Engineer: The surface this nanobody covers has a hydrophobic patch rich in aromatic rings, a cluster of acidic side chains, a helix bearing glutamates and a tryptophan near the N-terminus. It belongs to a DUF2442 domain-containing protein from Bacteroidia.

The target sequence is: MWIEVTNASYLDGYRILVRFNDGASRVCDFSELVKRYPVFRPLADLSLFRRFRVTDTLEWEDGRIDIAPEYLYENGVPA

The starting nanobody is: QLQLVETGGGLVKPGGSLRLSCVVSGFPIVFYNMAWVRQAPGKELEWVSSIAQFLGRTYYEDSVKGRFTISTDNAKNTLYLQMSSLKPEDTAVYYCARERRRGNRFLYWGQGTQVTVSS

A model of the two together, with the target as the first chain:
């Protein structure tokens, strides 16, 4: 079964609580991604960062910025 | 500017081997699911293999299992497909793509590299 995001809630800073289709939850901190990688750098604007959307993963800017849900699952902190 | 460039195709006899490469610029492949797809002349696009490297998972279409191996080199931002025991049925243009798994969507395709398997 593929890993997909099913729900997400903004926490604070660059942290989002993410829930997956297997029932797992992760706290995902994007601060290093935003700092280090040009593809994520627009998310440094917190108003833009907070306007995420849940599809099969997290998306911003009508899908122009996304990330593999498997990355979130493996690198997030279990909640 | 996003760019995916496939190389390594060619003409090979049945039973032969080829290694395809896809050099990616514009995004780090480590944050995305990556895939190889192919299209034979006059046929529809066919998914071949995918890699979700952060889960350590690789996936293969049934007809290529045991013959093809997908891998990455994150330092070179490059995706590979090692093909062995090639059959005439593997003849196609091979493309690398960024994959969205829901709906089997493929984004940001390269130009493709031709693989021809014939006697």
């Amino acid at each position: 079964m593929w890993i997909e995001v099913t729900n997400a809630s903004y926490l604070d800073g660059y942290r989002i609580l993410v829930r997956f289709n297997d029932g797992a939850s992760r706290v995902c901190d994007f601060s290093e991604l935003v700092k280090r990688y040009p593809v994520f750098r627009p998310l440094a604007d917190l108003s833009l960062f907070r306007r995420f959307r849940v599809t099969d993963t997290l998306e911003w800017e009508d899908g122009r910025i996304d990330i593999a849900p498997e990355y979130l699952y493996e690198n997030g902190v279990p909640a | 500017q996003l760019q995916l460039v496939e190389t390594g195709g060619g003409l090979v006899k049945p039973g032969g081997s080829l290694r395809l490469s896809c050099v990616v610029s514009g995004f780090p492949i480590v944050f995305y699911n990556m895939a190889w797809v192919r299209q034979a002349p006059g046929k529809e696009l066919e998914w071949v293999s995918s890699i979700a490297q952060f889960l350590g998972r690789t996936y293969y279409e049934d007809s290529v299992k045991g013959r093809f191996t997908i891998s990455t080199d994150n330092a070179k931002n490059t995706l590979y497909l090692q093909m062995s025991s090639l059959k005439p049925e593997d003849t196609a243009v091979y493309y690398c793509a960024r994959e969205r798994r829901r709906g089997n969507r493929f984004l940001y395709w390269g130009q493709g590299t031709q693989v021809t398997v014939s006697s």

How should I read the comparisons between variants?

Analyst: Every structure here, and every gain, loss or tie, is computed rather than measured. Each design mutates the incumbent, the best variant so far, and is compared with it.

Engineer: Take R102Y in CDR3. The arginine forms a salt bridge with target E4 and rests against D56. What does tyrosine do?

Analyst: Predicted affinity is about the same, so the start remains the incumbent. The tyrosine lies against target T55 and D56, while binder F54 gains contact with target E74 and binder R57 hydrogen-bonds to the backbone of target M1. These contacts may offset the lost salt bridge.

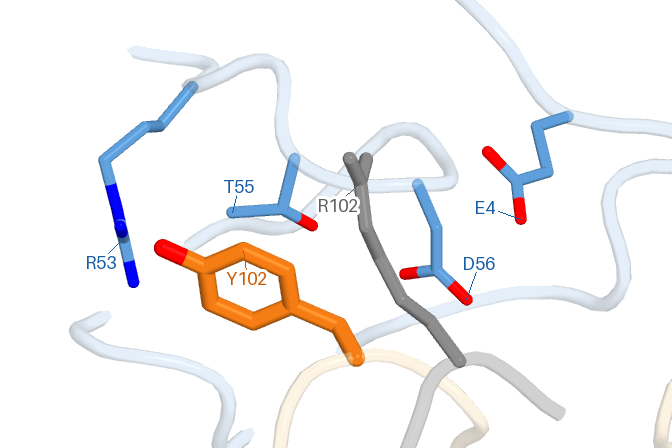
R102Y is shown with the old side chain in gray, the new one in orange, and target E4, R53, T55 and D56 in blue. In every panel, a dashed line is a polar contact in that particular model; the description keeps to bonds found in a majority of the models.

Engineer: In CDR1, Y32 touches target D66 and I67 and hydrogen-bonds to the D66 backbone. What about Y32N?

Analyst: That design is a poorer predicted binder, with no reliable placement on the target. Asparagine can form hydrogen bonds, but probably lacks the reach and packing surface of the ring.

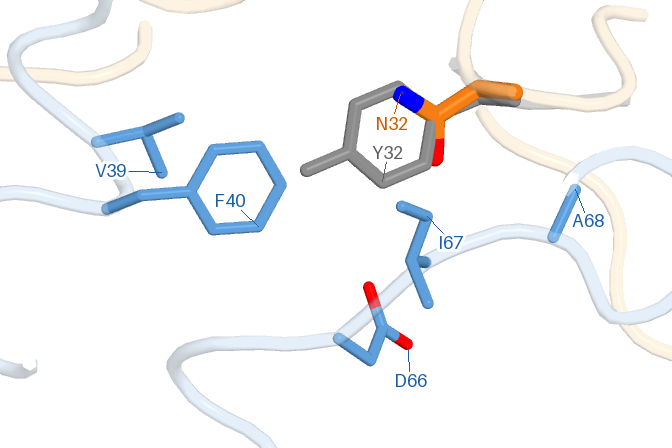
Y32N is shown with target V39, F40, D66, I67 and A68.

Engineer: Its neighbor N33 hydrogen-bonds to target E70. How does N33P fare?

Analyst: Predicted affinity decreases, and the binding geometry is uncertain. Proline cannot donate that hydrogen bond, and its constrained backbone may distort the end of CDR1.

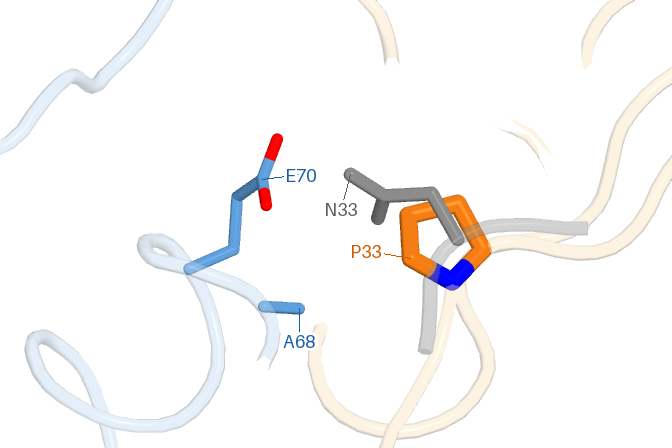
N33P appears beside target A68 and E70.

Engineer: F31Y adds a hydroxyl in CDR1. The phenylalanine sits among target L33, Y37, F40, I67 and Y71, and its backbone hydrogen-bonds to that of target A68.

Analyst: The predicted effect is negative. No dependable complex emerges, but a plausible reason is the cost of burying a polar hydroxyl in a largely hydrophobic pocket.

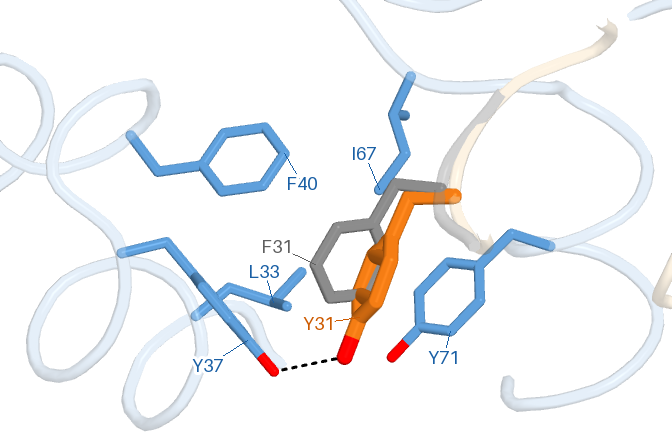
F31Y is drawn among target L33, Y37, F40, I67 and Y71.

Engineer: Y32K puts a positive charge where the binder's tyrosine meets target D66 and I67. What happens?

Analyst: It is predicted to bind more weakly, and its contacts cannot be assigned with confidence. The tyrosine's hydrogen bond goes to the backbone of target D66, so a charge suited to the acidic side chain may be no substitute.

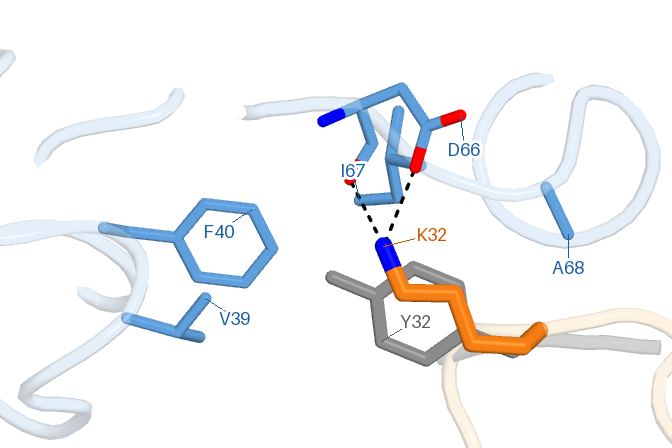
Y32K is shown with target V39, F40, D66, I67 and A68.

Engineer: R100 in CDR3 forms salt bridges with target D56, E59 and D66, leans on E59 and hydrogen-bonds to T55. And R100K?

Analyst: The predicted effect is neutral, and arginine stays. Lysine keeps the salt bridges without the hydrogen bond or the packing, which suggests that positive charge is what matters most in this acidic cluster.

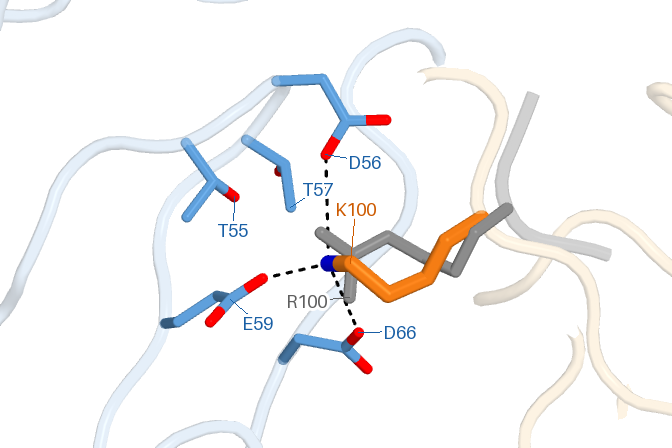
R100K appears with target T55, D56, T57, E59 and D66.

Engineer: F31M puts a flexible hydrophobic chain in place of the ring that sits between target L33, Y37, F40, I67 and Y71.

Analyst: It is inferior by the score, with no well-defined binding mode. Taken with F31Y, this suggests that the pocket favors a side chain that is flat and rigid as well as nonpolar.

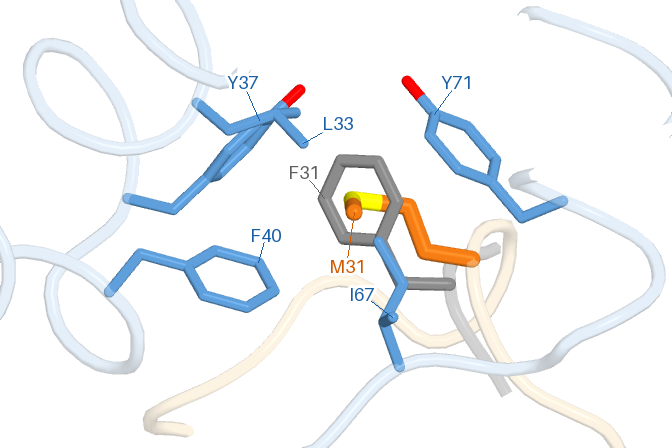
F31M is drawn among target L33, Y37, F40, I67 and Y71.

Engineer: P28 in CDR1 lies against target Y37. What does P28V do?

Analyst: Predicted affinity decreases, and the nanobody's position is left in doubt. Valine is similar in size, so the loss may reflect proline's fit against the aromatic ring or its restraint on the loop.

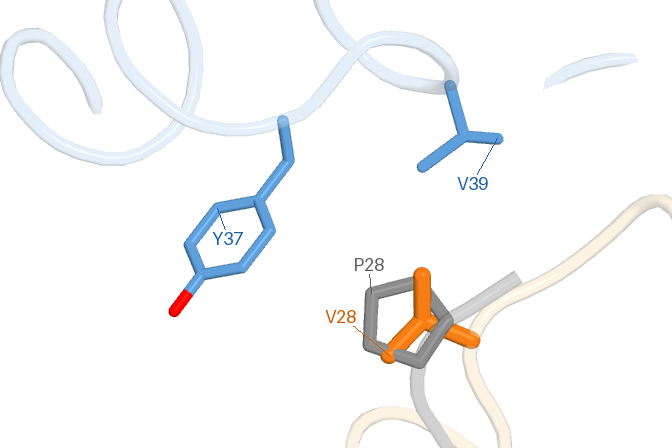
P28V appears beside target Y37 and V39.

Engineer: Y32R offers a long side chain with a flat, charged tip where tyrosine contacts target D66 and I67. How does it compare?

Analyst: It is a poorer predicted binder, without a trustworthy bound structure. Asparagine, lysine and arginine all fall short, so this incumbent probably depends on the shape of the tyrosine and the placement of its hydroxyl.

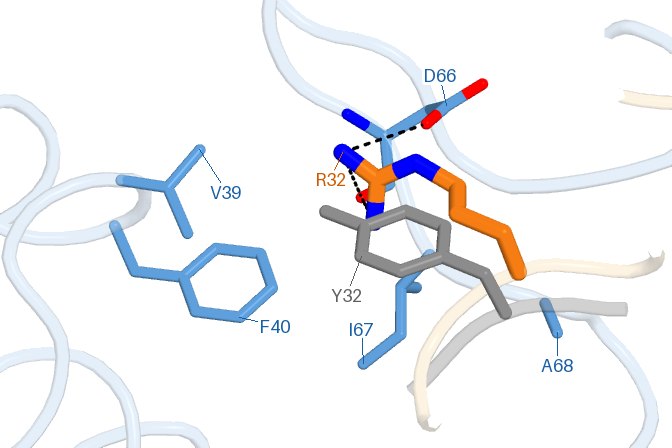
Y32R is shown with target V39, F40, D66, I67 and A68.

Engineer: Y59F removes a hydroxyl from a CDR2 ring that rests on target W2.

Analyst: Predicted affinity holds about level, so tyrosine is retained. Phenylalanine still meets target W2, and binder F54 picks up target E74. The ring seems sufficient in this setting.

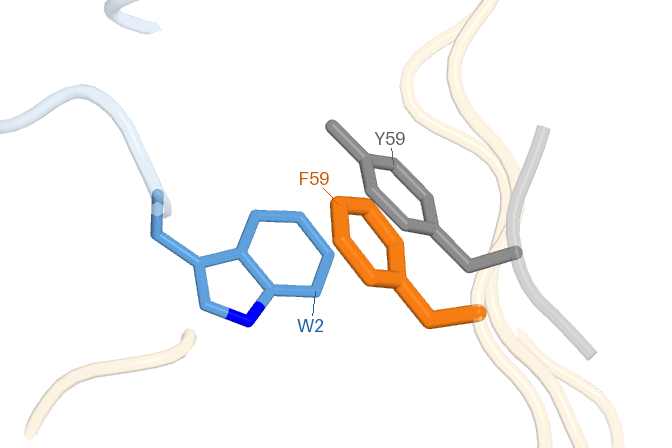
Y59F is drawn beside target W2.

Engineer: R105 in CDR3 only grazes target D56. What comes of R105A?

Analyst: It roughly ties by the score and is not adopted. Alanine has no persistent target contact, though binder F54 again reaches target E74. The arginine apparently contributes little.

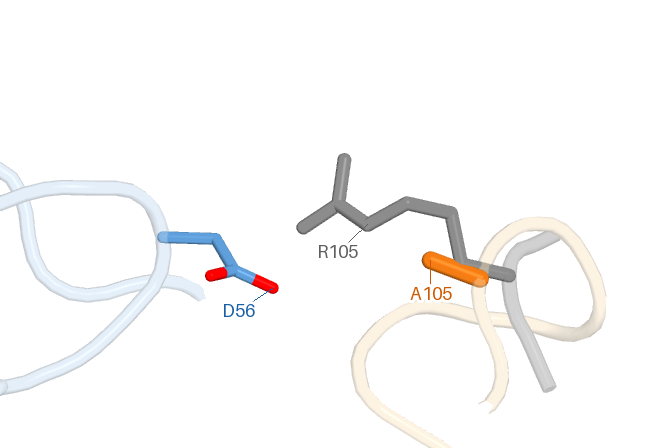
R105A is shown with target D56.

Engineer: And R105K, which keeps the charge at that marginal contact with target D56?

Analyst: Predicted binding is essentially unchanged, as is the incumbent. Lysine does not engage the target steadily, while binder R101 gains a backbone hydrogen bond to target D56. Position 105 looks peripheral, charged or not.

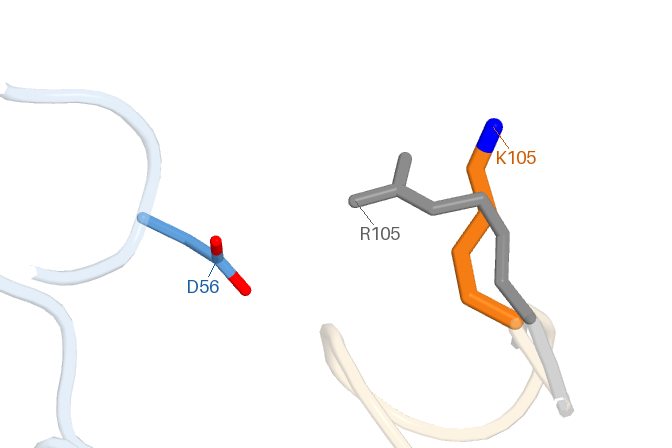
R105K appears near target D56.

Engineer: P28Y replaces the proline against target Y37 with an aromatic residue. What is the result?

Analyst: The design is predicted to bind more weakly. No convincing arrangement emerges, so there is no evidence that the rings stack. Tyrosine may lose a loop shape that proline supports.

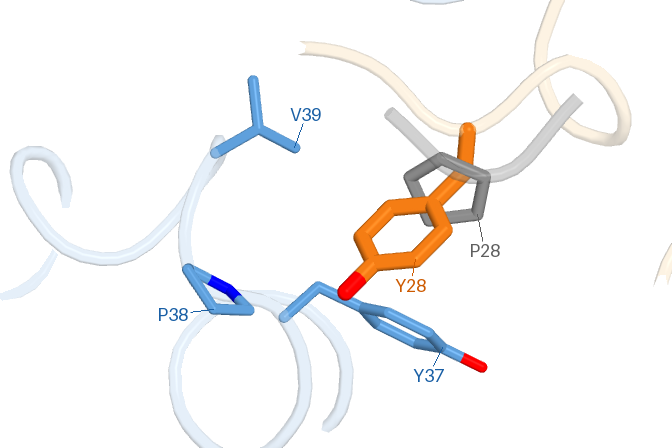
P28Y is drawn with target Y37, P38 and V39.

Engineer: R98 in CDR3 makes a salt bridge with target D66. What about R98N?

Analyst: There is little change in predicted affinity, and R98 stays. Asparagine only brushes target D66. Elsewhere, binder L107 contacts target R64, and binder Y108 and R57 hydrogen-bond to the backbones of target R64 and M1, respectively, which may compensate.

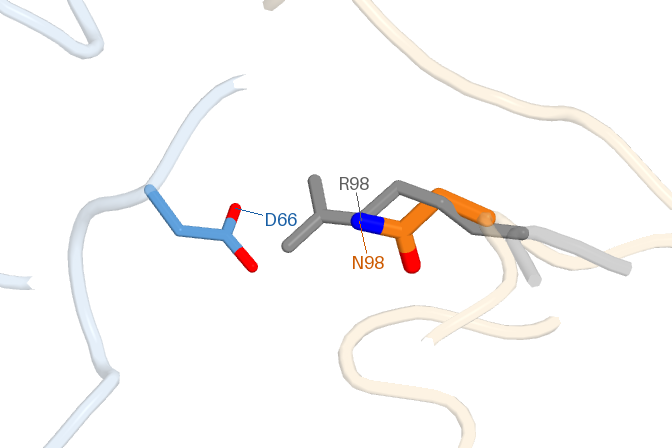
R98N is shown beside target D66.

Engineer: P28F tries a ring without the hydroxyl at the proline's contact with target Y37.

Analyst: The predicted effect is negative, and the interface is unresolved. Valine, tyrosine and phenylalanine all lose to proline, which points to its particular geometry more than to hydrophobicity.

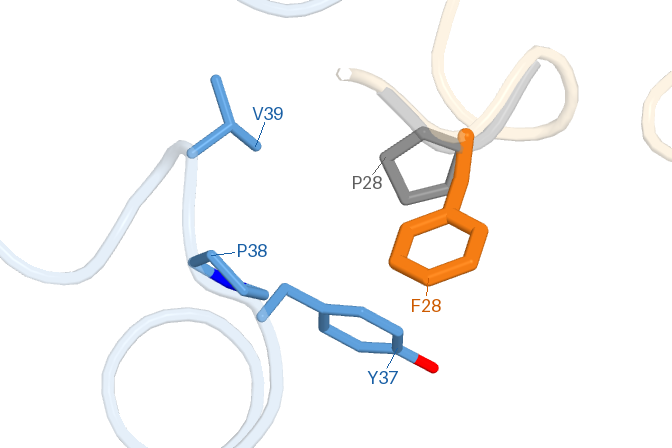
P28F appears with target Y37, P38 and V39.

Engineer: In CDR2, F54 rests on Y71 of the target helix. How does F54P fare?

Analyst: Predicted affinity increases greatly, and this design becomes the incumbent. Proline fits against target E70, Y71 and E74, while binder L55 gives up its contact with target E70. The compact ring probably sits closer along the helix and may stiffen CDR2 in a suitable shape.

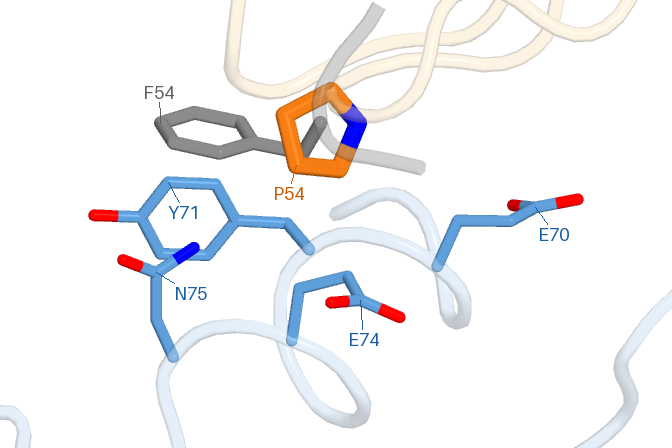
F54P is drawn with target E70, Y71, E74 and N75.

Engineer: With P54 in place, Q53G removes the adjacent side chain, which only skims target A68, E70 and Y71.

Analyst: It is a better predicted binder and is carried forward. Glycine itself has just glancing contact with target E70, Y71 and E74. However, framework W47 now meets target W2, binder R57 meets target I3, and binder L55 forms a backbone hydrogen bond with target E74. Binder Y32 loses its hydrogen bond and packing with target D66. Glycine's small size and backbone freedom may let the nanobody settle differently on the surface.

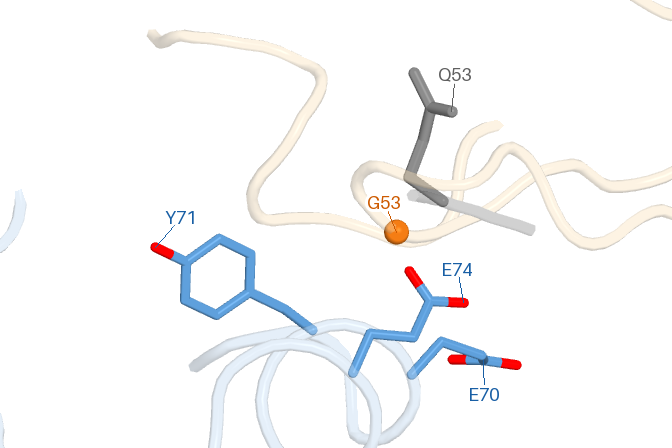
Q53G is shown with target E70, Y71 and E74.

Engineer: On that incumbent, N33I swaps the CDR1 asparagine that hydrogen-bonds to target E70 for a branched hydrophobic residue. What follows?

Analyst: It is predicted to bind more tightly and takes over as incumbent. Isoleucine lightly touches target W2, A68, P69 and E70, and binder R102 gains a backbone hydrogen bond to target D56. Such light contacts do not fully explain the gain. Isoleucine may fill space without proline's backbone constraint, although N33P has a different CDR2, which limits the comparison.

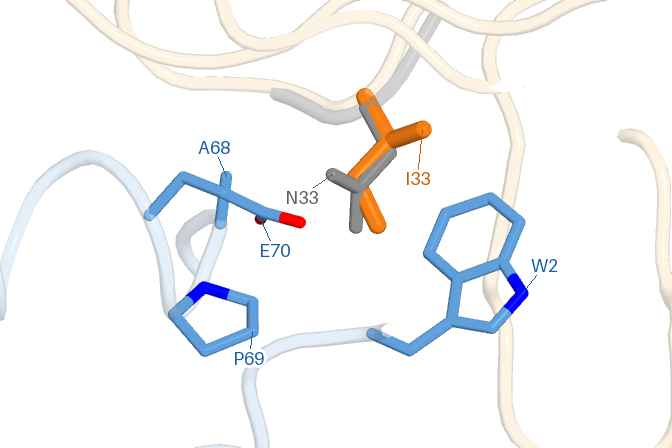
N33I appears among target W2, A68, P69 and E70.

Engineer: Binder R102 now lies against target T55 and has that backbone hydrogen bond to D56. What does R102I do?

Analyst: The predicted effect is about neutral, so the incumbent stands. Isoleucine contacts target T55 and D56 and keeps the backbone bond, while binder R100 loses its packing against target E59. As with R102Y, the charge here seems dispensable.

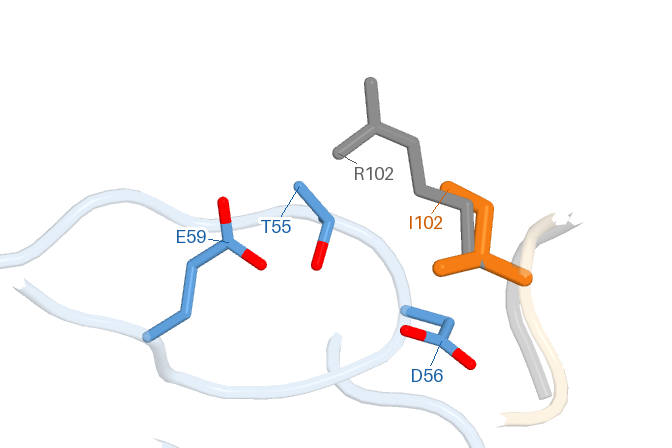
R102I is drawn with target T55, D56 and E59.

Engineer: Which design is best overall?

Analyst: The one carrying N33I/Q53G/F54P, a far better predicted binder than the start, with a confidently modelled interface.

Its sequence is: QLQLVETGGGLVKPGGSLRLSCVVSGFPIVFYIMAWVRQAPGKELEWVSSIAGPLGRTYYEDSVKGRFTISTDNAKNTLYLQMSSLKPEDTAVYYCARERRRGNRFLYWGQGTQVTVSS

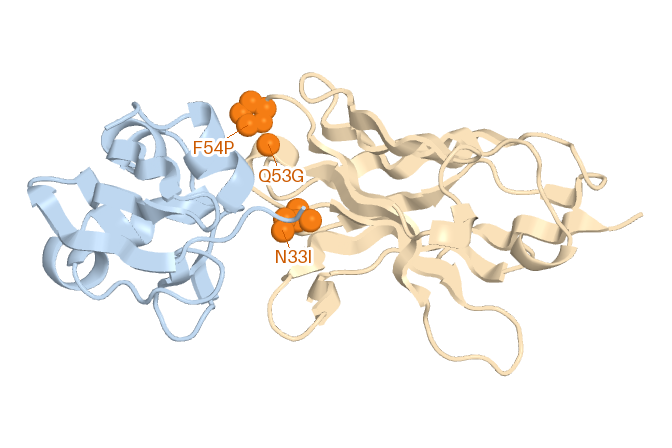
The whole final complex is shown with the target in pale blue, the binder in pale orange and the side chains that differ from the start as orange spheres.

Engineer: What does this target want from a binder?

Analyst: In CDR1, the predictions favor phenylalanine at 31 for the target's hydrophobic pocket and proline at 28 against target Y37. Facing the target helix around E70, Y71 and E74, they favor a compact CDR2, with proline at 54 giving the largest gain. Glycine at 53 improves on that, and isoleucine at 33 improves on the pair, though neither is assessed alone.

The target's acidic cluster of D56, E59 and D66 pairs with a positive side chain at binder position 100, either arginine or lysine. Target W2 is covered by binder W47, S50, R101 and an aromatic ring at 59. In the best design, binder Y59 also hydrogen-bonds to target E70, so its hydroxyl may matter more there than at the start. Binder positions 98, 102 and 105 tolerate the mutations tried, with no predicted benefit.

The predictions argue against proline at binder position 33, and against asparagine, lysine or arginine at 32, at least in the starting interface, where that tyrosine is more engaged. They also disfavor every replacement tried for binder P28 and F31, even one as small as an added hydroxyl.